# Antibody substitutions against cellular retinoic acid-binding protein 1

The target is cellular retinoic acid-binding protein 1 from Clupeocephala: MVDAFCGTWKLVDSQNFDEYMKALGVGFATRQVGNVTKPTVVIEQDGDKVVLKTQSTFRNTEVSAKLGEEFDETTPDDRHVKSTFSMEGDTFVQVQKWDGKETKFVREIKDGKLVATVTFEGVQAVRIYEKA

The starting binder is an antibody Fv: VH: QVQLVQSGAEVKKPGASVKVSCKASGYDFTLTELHWVRQAPGQGLEWMGWILPFGQLTNYAQKVQGRVTMTADTSTSTAYMDLRSLRSDDTAVYYCARLKPGLGLDVWGQGTTVTVSS VL: DIVMTQTPLSLSVTPGQPASISCKSSQSLVEGSGISRLYWYLQKPGQPPQLLIYEASRRFSGVPDRFSGSGSGTDFTLKISRVEAEDVGIYYCMQSLTTNLTFGQGTKVEIK

This is the structural model for those sequences.
């Protein structure tokens, strides 16, 4: 259930994120901003919708959608994607699609921490958040 | 519609400075790299550098390092390239172009002709 | 800086005939994803460059299917299956793997 993911989460560790952004084609300057930014992620439920907010000095974003329903999203790196949220067992999954490409976010709770694994074309980054 | 619109042609004497503007519309100017590329008459494309308006981050080609300053005004979505101590071999058409993730330099300004002659 | 070398530097083509342009880089343009950061541009007379091919082989929106890109690593090719009058201009390859972008010397394509 998405309930376990609800809360305010602050980035405390990031592994291989530069290579993930590079694989997406993000320019060097924007990657440097992304590499030093420690966003706060807020996950909430609003009726049958999941609300996911990302807050940082770089950019604030908010999306709201029902599980299984495709929605439009503009990413912090300015891609215009089609996104879907789903639950796969105990994991909260997001798939973004654009330009015939796909990236997948797998979120899980491990030892009270939110662990987000992001994958694009075999390049994987792990971003770890703690409850604020 | 994404557009980059540049300032008009300039004629300068050696030793002077020129400031070329590039006004952006239709995309997130603040978070997108803007590159400057020049082309001398009959020559190929020469990369000059980039600016990221967020934080005013810059990187300049070695050939123009020390003579160029790139700036951005996020309130007007306008970038500027200031080239100082002009020489006759700075005569060129100057382009701005944005870097779009995955697409490279997908949108270019119309070009600004700068002529340096005595 | 990554050096980009184009061959030939000039082509004269009979209308309706194919054209082929080579671009070689001084080091691999492939990142960990397997994607090559290699781009092809056409600069028509009196115009700014326009994007034709991105990521070595993908056609940009609105580009006719007679244009195709291929290659990986250090060796890349742009092909025009049937050259038309509107294809006249200078073709450039470009790499965006590094913070300093670099272009090939350009290949001038003319109709004879």
């Amino acid at each position: 259930m998405v309930d376990a993911f609800c809360g305010t989460w602050k980035l405390v560790d990031s592994q291989n994120f530069d290579e993930y952004m590079k694989a997406l084609g993000v320019g060097f300057a924007t990657r440097q901003v992304g590499n030093v930014t420690k966003p706060t992620v807020v996950i909430e439920q609003d009726g049958d919708k999941v609300v996911l907010k990302t807050q940082s000095t770089f950019r604030n974003t908010e999306v709201s959608a029902k599980l299984g329903e495709e929605f439009d999203e503009t990413t912090p790196d300015d891609r215009h994607v089609k996104s879907t949220f789903s639950m796969e067992g105990d994991t909260f999954v997001q798939v973004q699609k654009w330009d015939g490409k796909e990236t997948k976010f797998v979120r899980e709770i491990k030892d009270g921490k939110l662990v987000a694994t992001v994958t694009f074309e075999g390049v994987q980054a792990v971003r770890i958040y703690e409850k604020a | 519609q994404v557009q980059l619109v540049q300032s008009g042609a300039e004629v300068k004497k050696p030793g002077a400075s020129v400031k070329v503007s590039c006004k952006a519309s239709g995309y997130d100017f603040t978070l997108t790299e803007l590159h400057w590329v020049r082309q001398a008459p009959g020559q190929g494309l020469e990369w000059m550098g980039w600016i990221l308006p967020f934080g005013q981050l810059t990187n300049y080609a070695q050939k123009v390092q020390g003579r160029v300053t790139m700036t951005a005004d996020t309130s007007t979505s306008t970038a500027y390239m200031d080239l100082r101590s002009l020489r006759s071999d700075d005569t060129a058409v100057y382009y701005c172009a944005r870097l779009k993730p995955g697409l490279g330099l997908d949108v270019w300004g119309q070009g600004t002709t700068v002529t340096v002659s005595s | 800086d990554i050096v980009m070398t184009q061959t030939p530097l000039s082509l004269s083509v009979t209308p309706g005939q194919p054209a082929s342009i080579s671009c070689k880089s001084s080091q691999s343009l492939v990142e960990g994803s397997g994607i090559s950061r290699l781009y092809w541009y056409l600069q028509k007379p009196g115009q700014p460059p326009q994007l034709l091919i991105y990521e070595a082989s993908r056609r940009f929106s609105g580009v006719p299917d007679r244009f195709s890109g291929s290659g990986s690593g250090t060796d890349f090719t742009l092909k025009i299956s049937r050259v038309e009058a509107e294809d006249v201009g200078i073709y450039y390859c470009m790499q965006s793997l590094t913070t300093n972008l670099t272009f090939g010397q350009g290949t001038k394509v003319e109709i004879k």

The site spans the target's helical region from Lys22 to Val33, a loop bearing Phe58 and Arg59, and a charged patch including Asp77, Asp78, Asp99 and Lys101. H: and L: mark the binder's heavy and light chains, each numbered sequentially; unprefixed residues are the target's. All structures and outcomes here are predictions, and none comes from an experiment. Each mutant is compared with its parent, the best design so far.

## 1. L:Tyr54Arg

Framework residue L:Tyr54 rests against Asp99 and hydrogen-bonds to it. Is arginine likely to make the binder stickier?

No, likely far less sticky, so the parent stays. Arginine forms a salt bridge with Asp99 but sits near the positive Lys101. Repulsion and lost ring packing probably outweigh the bridge.

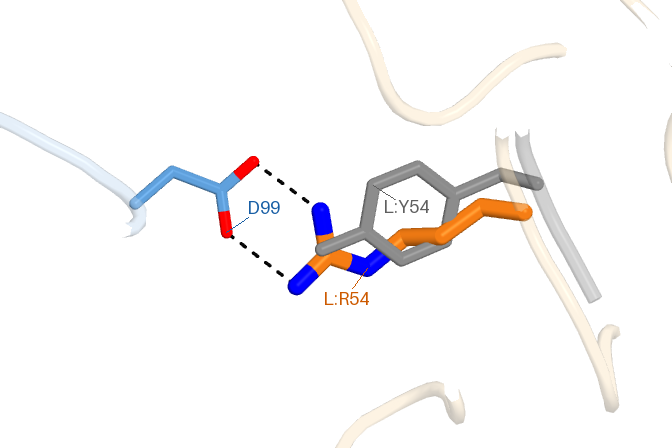
L:Tyr54Arg beside Asp99, with the old side chain gray, the new one orange and the target blue. Dashes in these pictures mark polar contacts in a single prediction; the description keeps to bonds found in a majority of the models.

## 2. H:Glu33Thr/H:Leu52Ile

H:Glu33 lies against Gly27 and Ala29 and hydrogen-bonds to the backbone of Phe28 and Ala29. H:Leu52 also touches Ala29. Does this pair strengthen predicted binding?

No, predicted binding weakens greatly, and both substitutions are dropped. No reliable pose emerges. Threonine may be too short for glutamate's hydrogen bonds, though the two effects cannot be separated.

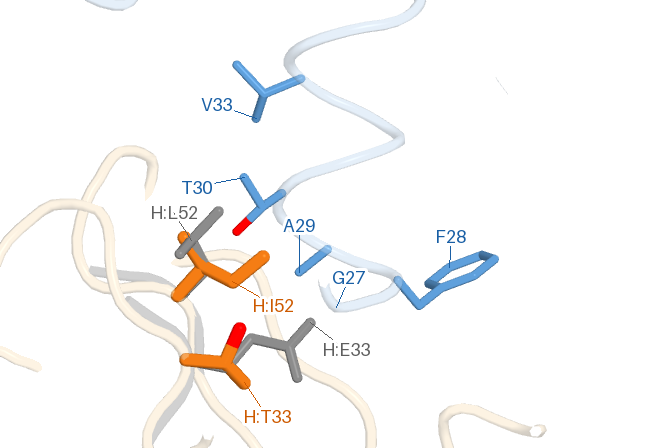
H:Glu33Thr/H:Leu52Ile laid onto the parent's pose, near Gly27, Phe28 and Ala29.

## 3. H:Leu52Phe

H:Leu52, in CDR-H2, contacts Ala29. Would phenylalanine be expected to give the target a stronger partner?

No, a weaker one is predicted, so leucine stays. The ring reaches Thr30 and Phe58 as well as Ala29, and these added contacts do not explain the decline.

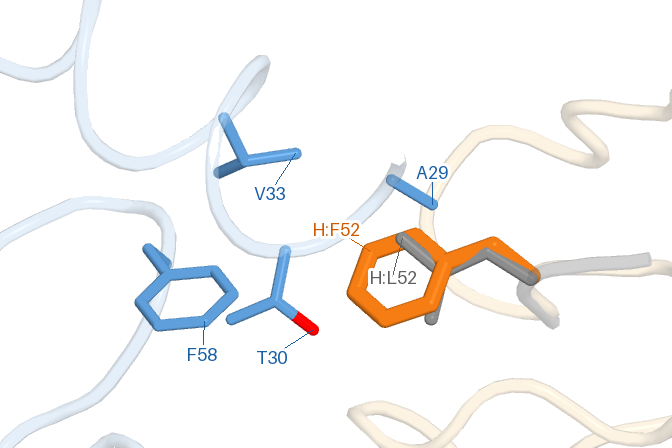
H:Leu52Phe among Ala29, Thr30, Val33 and Phe58.

## 4. H:Leu31Tyr

In CDR-H1, H:Leu31 leans on Phe58 and Arg59 while its backbone hydrogen-bonds to Thr30. Is modelled binding tighter, looser or the same with tyrosine?

Tighter, by prediction, and this mutant becomes the parent. Tyrosine keeps the packing and trades the Thr30 bond for one to Phe58's backbone. A ring with a polar tip plausibly suits this loop. Elsewhere, H:Gly102 gains a backbone bond with Gly25, H:Pro101 eases off Val26, and L:Arg37 nears the like-charged Lys101.

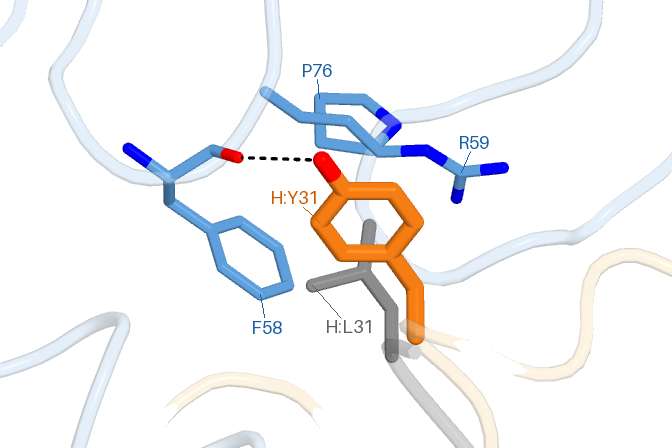
H:Leu31Tyr with Phe58, Arg59 and Pro76.

## 5. H:Glu33Arg

H:Glu33 now hydrogen-bonds to the backbone of Phe28, Ala29 and Thr30. Is arginine likely to make the binder stickier?

No, likely much less sticky, and glutamate remains. The mutant cannot be placed with confidence. These target residues begin a helix, whose exposed backbone NH groups probably welcome a carboxylate and disfavor a positive charge.

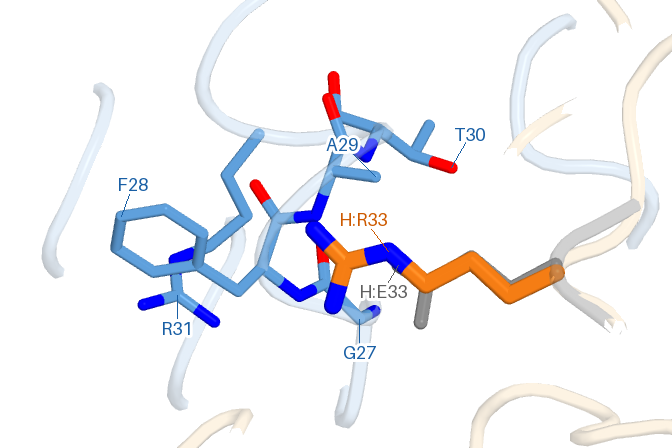
H:Glu33Arg laid onto the parent's pose, beside Gly27 through Arg31.

## 6. H:Thr32His

H:Thr32, in CDR-H1, only grazes Asp78. Does histidine bring stronger predicted binding?

No, predicted binding roughly matches that of the parent, which stays. Histidine meets Asp78 and hydrogen-bonds to it, and H:Pro101 regains Val26. The cost of stripping water from polar groups may offset the new bond.

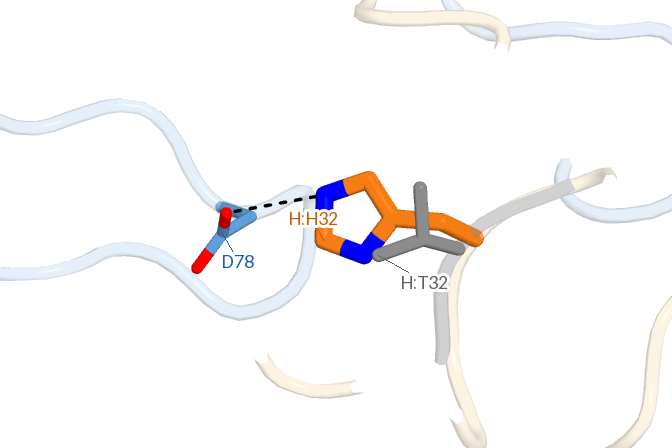
H:Thr32His next to Asp78.

## 7. L:Leu97Tyr/L:Thr99Val

In CDR-L3, L:Leu97 brushes Lys22 and L:Thr99 sits against Phe28. Should we expect a stronger partner from this pair?

No, an about equivalent one is predicted, and neither substitution is kept. Valine preserves the Phe28 contact, perhaps because it resembles threonine in shape. Tyrosine's backbone hydrogen-bonds to Lys22, which also gains a salt bridge with L:Glu31, without evident benefit.

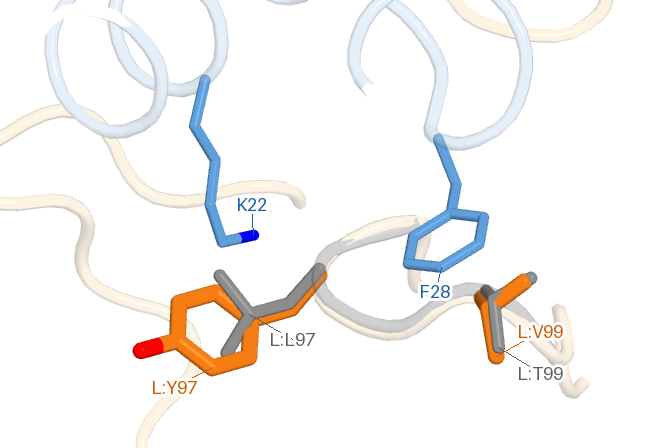
L:Leu97Tyr/L:Thr99Val with Lys22 and Phe28.

## 8. H:Pro101Thr

H:Pro101, in CDR-H3, skims Leu24, Gly25, Val26 and Asp77. What is the predicted verdict on threonine: tighter, looser or the same?

Binding is computed to be tighter, making this the new parent. Threonine settles against Leu24, Gly25, Val26 and Arg79 and hydrogen-bonds to both the backbone and side chain of Asp77. The gain probably reflects closer packing and the hydrogen-bond donors that proline lacks.

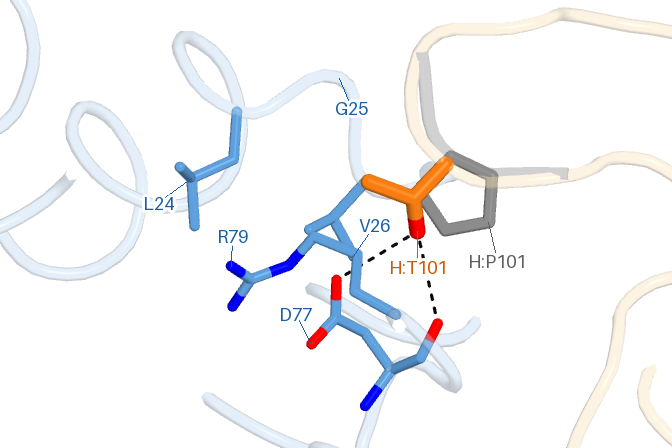
H:Pro101Thr amid Leu24, Gly25, Val26, Asp77 and Arg79.

## 9. H:Leu52Phe

H:Leu52 still touches Ala29, now in a parent carrying H:Tyr31 and H:Thr101. Is phenylalanine likely to make this binder stickier?

No, likely about unchanged, so leucine is retained. The ring again adds Thr30 and Phe58, while H:Phe54 loses Thr57 and L:Ser33 loses Phe120 and Glu121. The effect seems to depend on the parent, but extra bulk helps in neither.

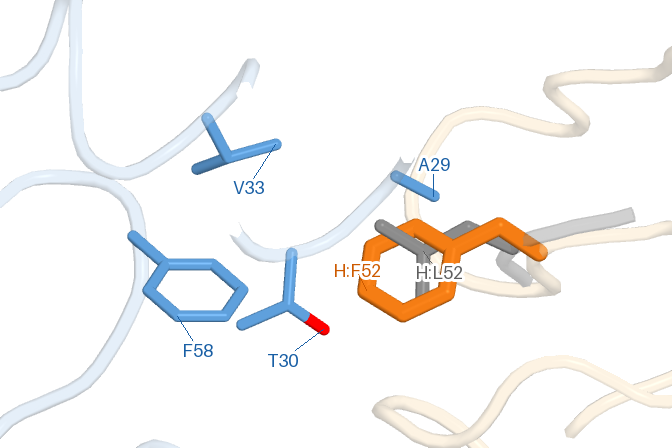
H:Leu52Phe in this parent, with Ala29, Thr30, Val33 and Phe58.

## 10. H:Thr32His/L:Asn100Pro

Neither H:Thr32 nor CDR-L3's L:Asn100 holds a lasting target contact. Does replacing both strengthen predicted binding?

Yes, stronger binding is predicted, and both substitutions carry forward. Histidine again meets and hydrogen-bonds to Asp78. Proline makes no consistent contact, yet H:Glu33, H:His35 and L:Leu101 now close around Phe28. Proline may help by shaping its loop, but histidine alone was neutral only in an earlier parent, so the credit cannot be assigned.

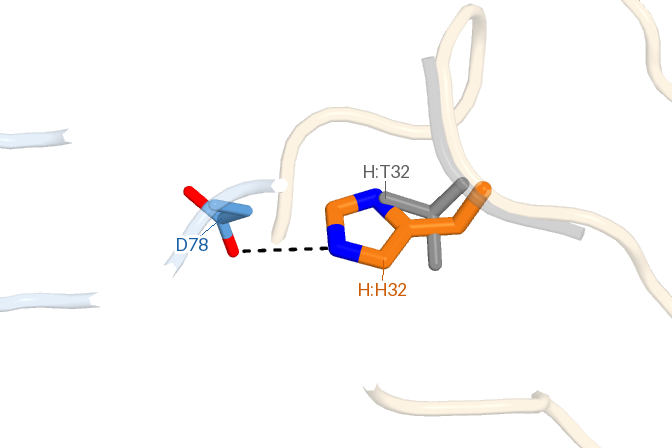
The H:Thr32His substitution beside Asp78.

## 11. H:Lys100His/L:Ile35Tyr

H:Lys100, in CDR-H3, forms a salt bridge with Asp78 and hydrogen-bonds to its backbone. L:Ile35, in CDR-L1, touches Phe120. Is this mutant expected to be a stronger partner?

No, a comparable one is expected, and the parent stands. Histidine merely rests on Asp78, and H:Thr101 loses its bond to Asp77's backbone. Tyrosine contacts both Phe120 and Lys101, which may compensate.

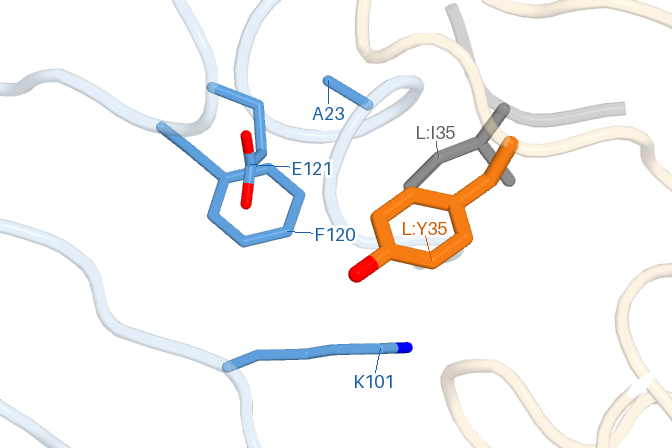
The L:Ile35Tyr substitution with Ala23, Lys101, Phe120 and Glu121.

## 12. H:Lys100Ser/H:Gly102Ser

H:Lys100 pairs with Asp78, and nearby H:Gly102 bonds to Gly25, backbone to backbone. With two serines, is modelled binding tighter, looser or the same?

About the same in the model, so neither is adopted. H:Ser100 gives up Asp78 and scarcely reaches Gly25, while H:Ser102 keeps the backbone bond and adds a hydrogen bond to Lys101. Either the changes cancel or the salt bridge contributes little.

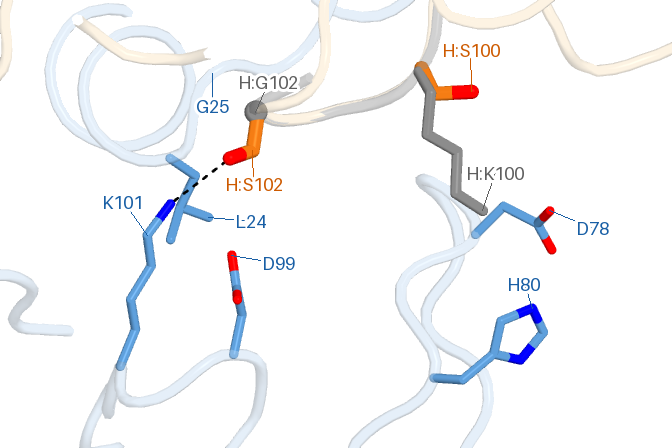
H:Lys100Ser/H:Gly102Ser near Gly25, Asp78 and Lys101.

## 13. H:Glu33Met/L:Arg37Asp

H:Glu33 hydrogen-bonds to the backbone of Phe28 and Ala29, and CDR-L1's L:Arg37 to that of Lys22 and Ala23. Is this pair likely to make the binder stickier?

No, likely far less sticky, and the parent remains. The binder adopts a different pose, with methionine against Ala29 and Gln32 and aspartate hardly reaching Arg31. Methionine lacks a carboxylate, and aspartate cannot donate to backbone carbonyls as arginine does, so either could be responsible.

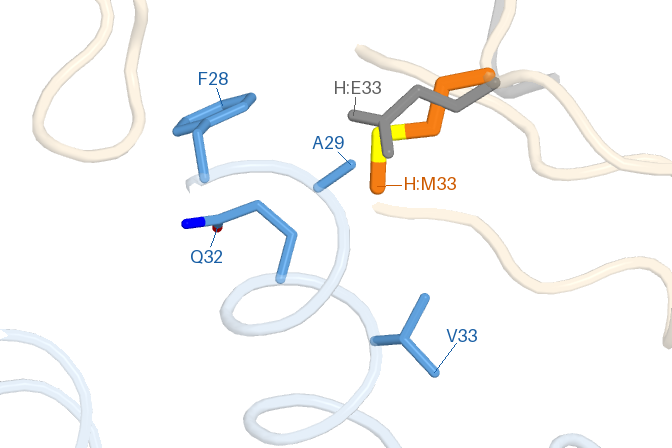
H:Glu33Met near Phe28, Ala29, Gln32 and Val33, with the parent laid onto the new pose.

## 14. L:Arg58Tyr/L:Leu101Phe

L:Arg58, in CDR-L2, sits near Lys101, forms a salt bridge with Asp99 and hydrogen-bonds to that residue's backbone. L:Leu101, in CDR-L3, touches Phe28. Do two aromatic rings bring stronger predicted binding?

No, predicted binding weakens sharply, and both are discarded. Neither ring keeps a stable contact. L:Tyr54 also loses its Asp99 bond, and H:Glu33 and H:His35 stop packing against Phe28. Both patches appear disturbed, so the blame cannot be divided.

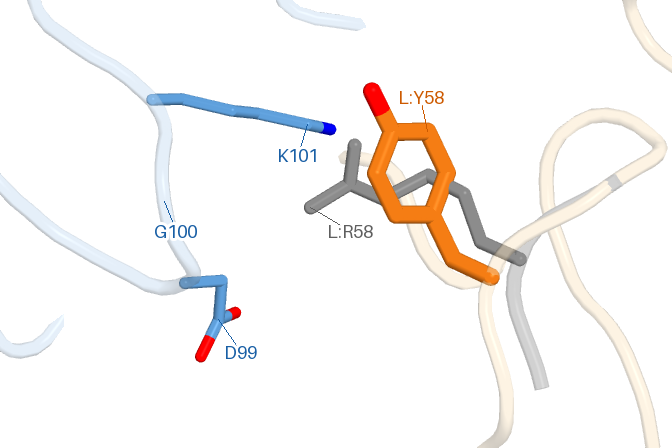
The L:Arg58Tyr substitution with Asp99, Gly100 and Lys101.

## What the target wants

The best design is mutant 10, which carries H:Leu31Tyr/H:Thr32His/H:Pro101Thr/L:Asn100Pro and is predicted to bind far better than the start: VH: QVQLVQSGAEVKKPGASVKVSCKASGYDFTYHELHWVRQAPGQGLEWMGWILPFGQLTNYAQKVQGRVTMTADTSTSTAYMDLRSLRSDDTAVYYCARLKTGLGLDVWGQGTTVTVSS VL: DIVMTQTPLSLSVTPGQPASISCKSSQSLVEGSGISRLYWYLQKPGQPPQLLIYEASRRFSGVPDRFSGSGSGTDFTLKISRVEAEDVGIYYCMQSLTTPLTFGQGTKVEIK

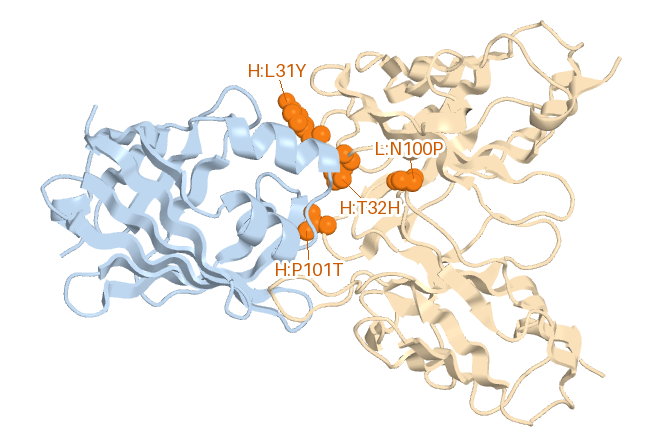
The final complex, with the target pale blue, the binder pale orange and side chains that differ from the start as orange spheres.

The predictions favor side chains that hydrogen-bond to the target's backbone: glutamate at H:33 for the helix starting at Phe28, tyrosine at H:31 for Phe58, and small, polar threonine at H:101 for Asp77. They also favor H:His32 together with L:Pro100, and neutral tyrosine at L:54, where Asp99 and Lys101 lie close together. L:Arg37 at Lys22 and Ala23, L:Arg58 at Asp99 and L:Leu101 at Phe28 look worth keeping, although each was replaced only within a pair. H:100 appears more tolerant.

The predictions argue against replacing H:Glu33, placing a positive charge at L:54, or enlarging H:Leu52 to phenylalanine, whose extra contacts bring no computed gain.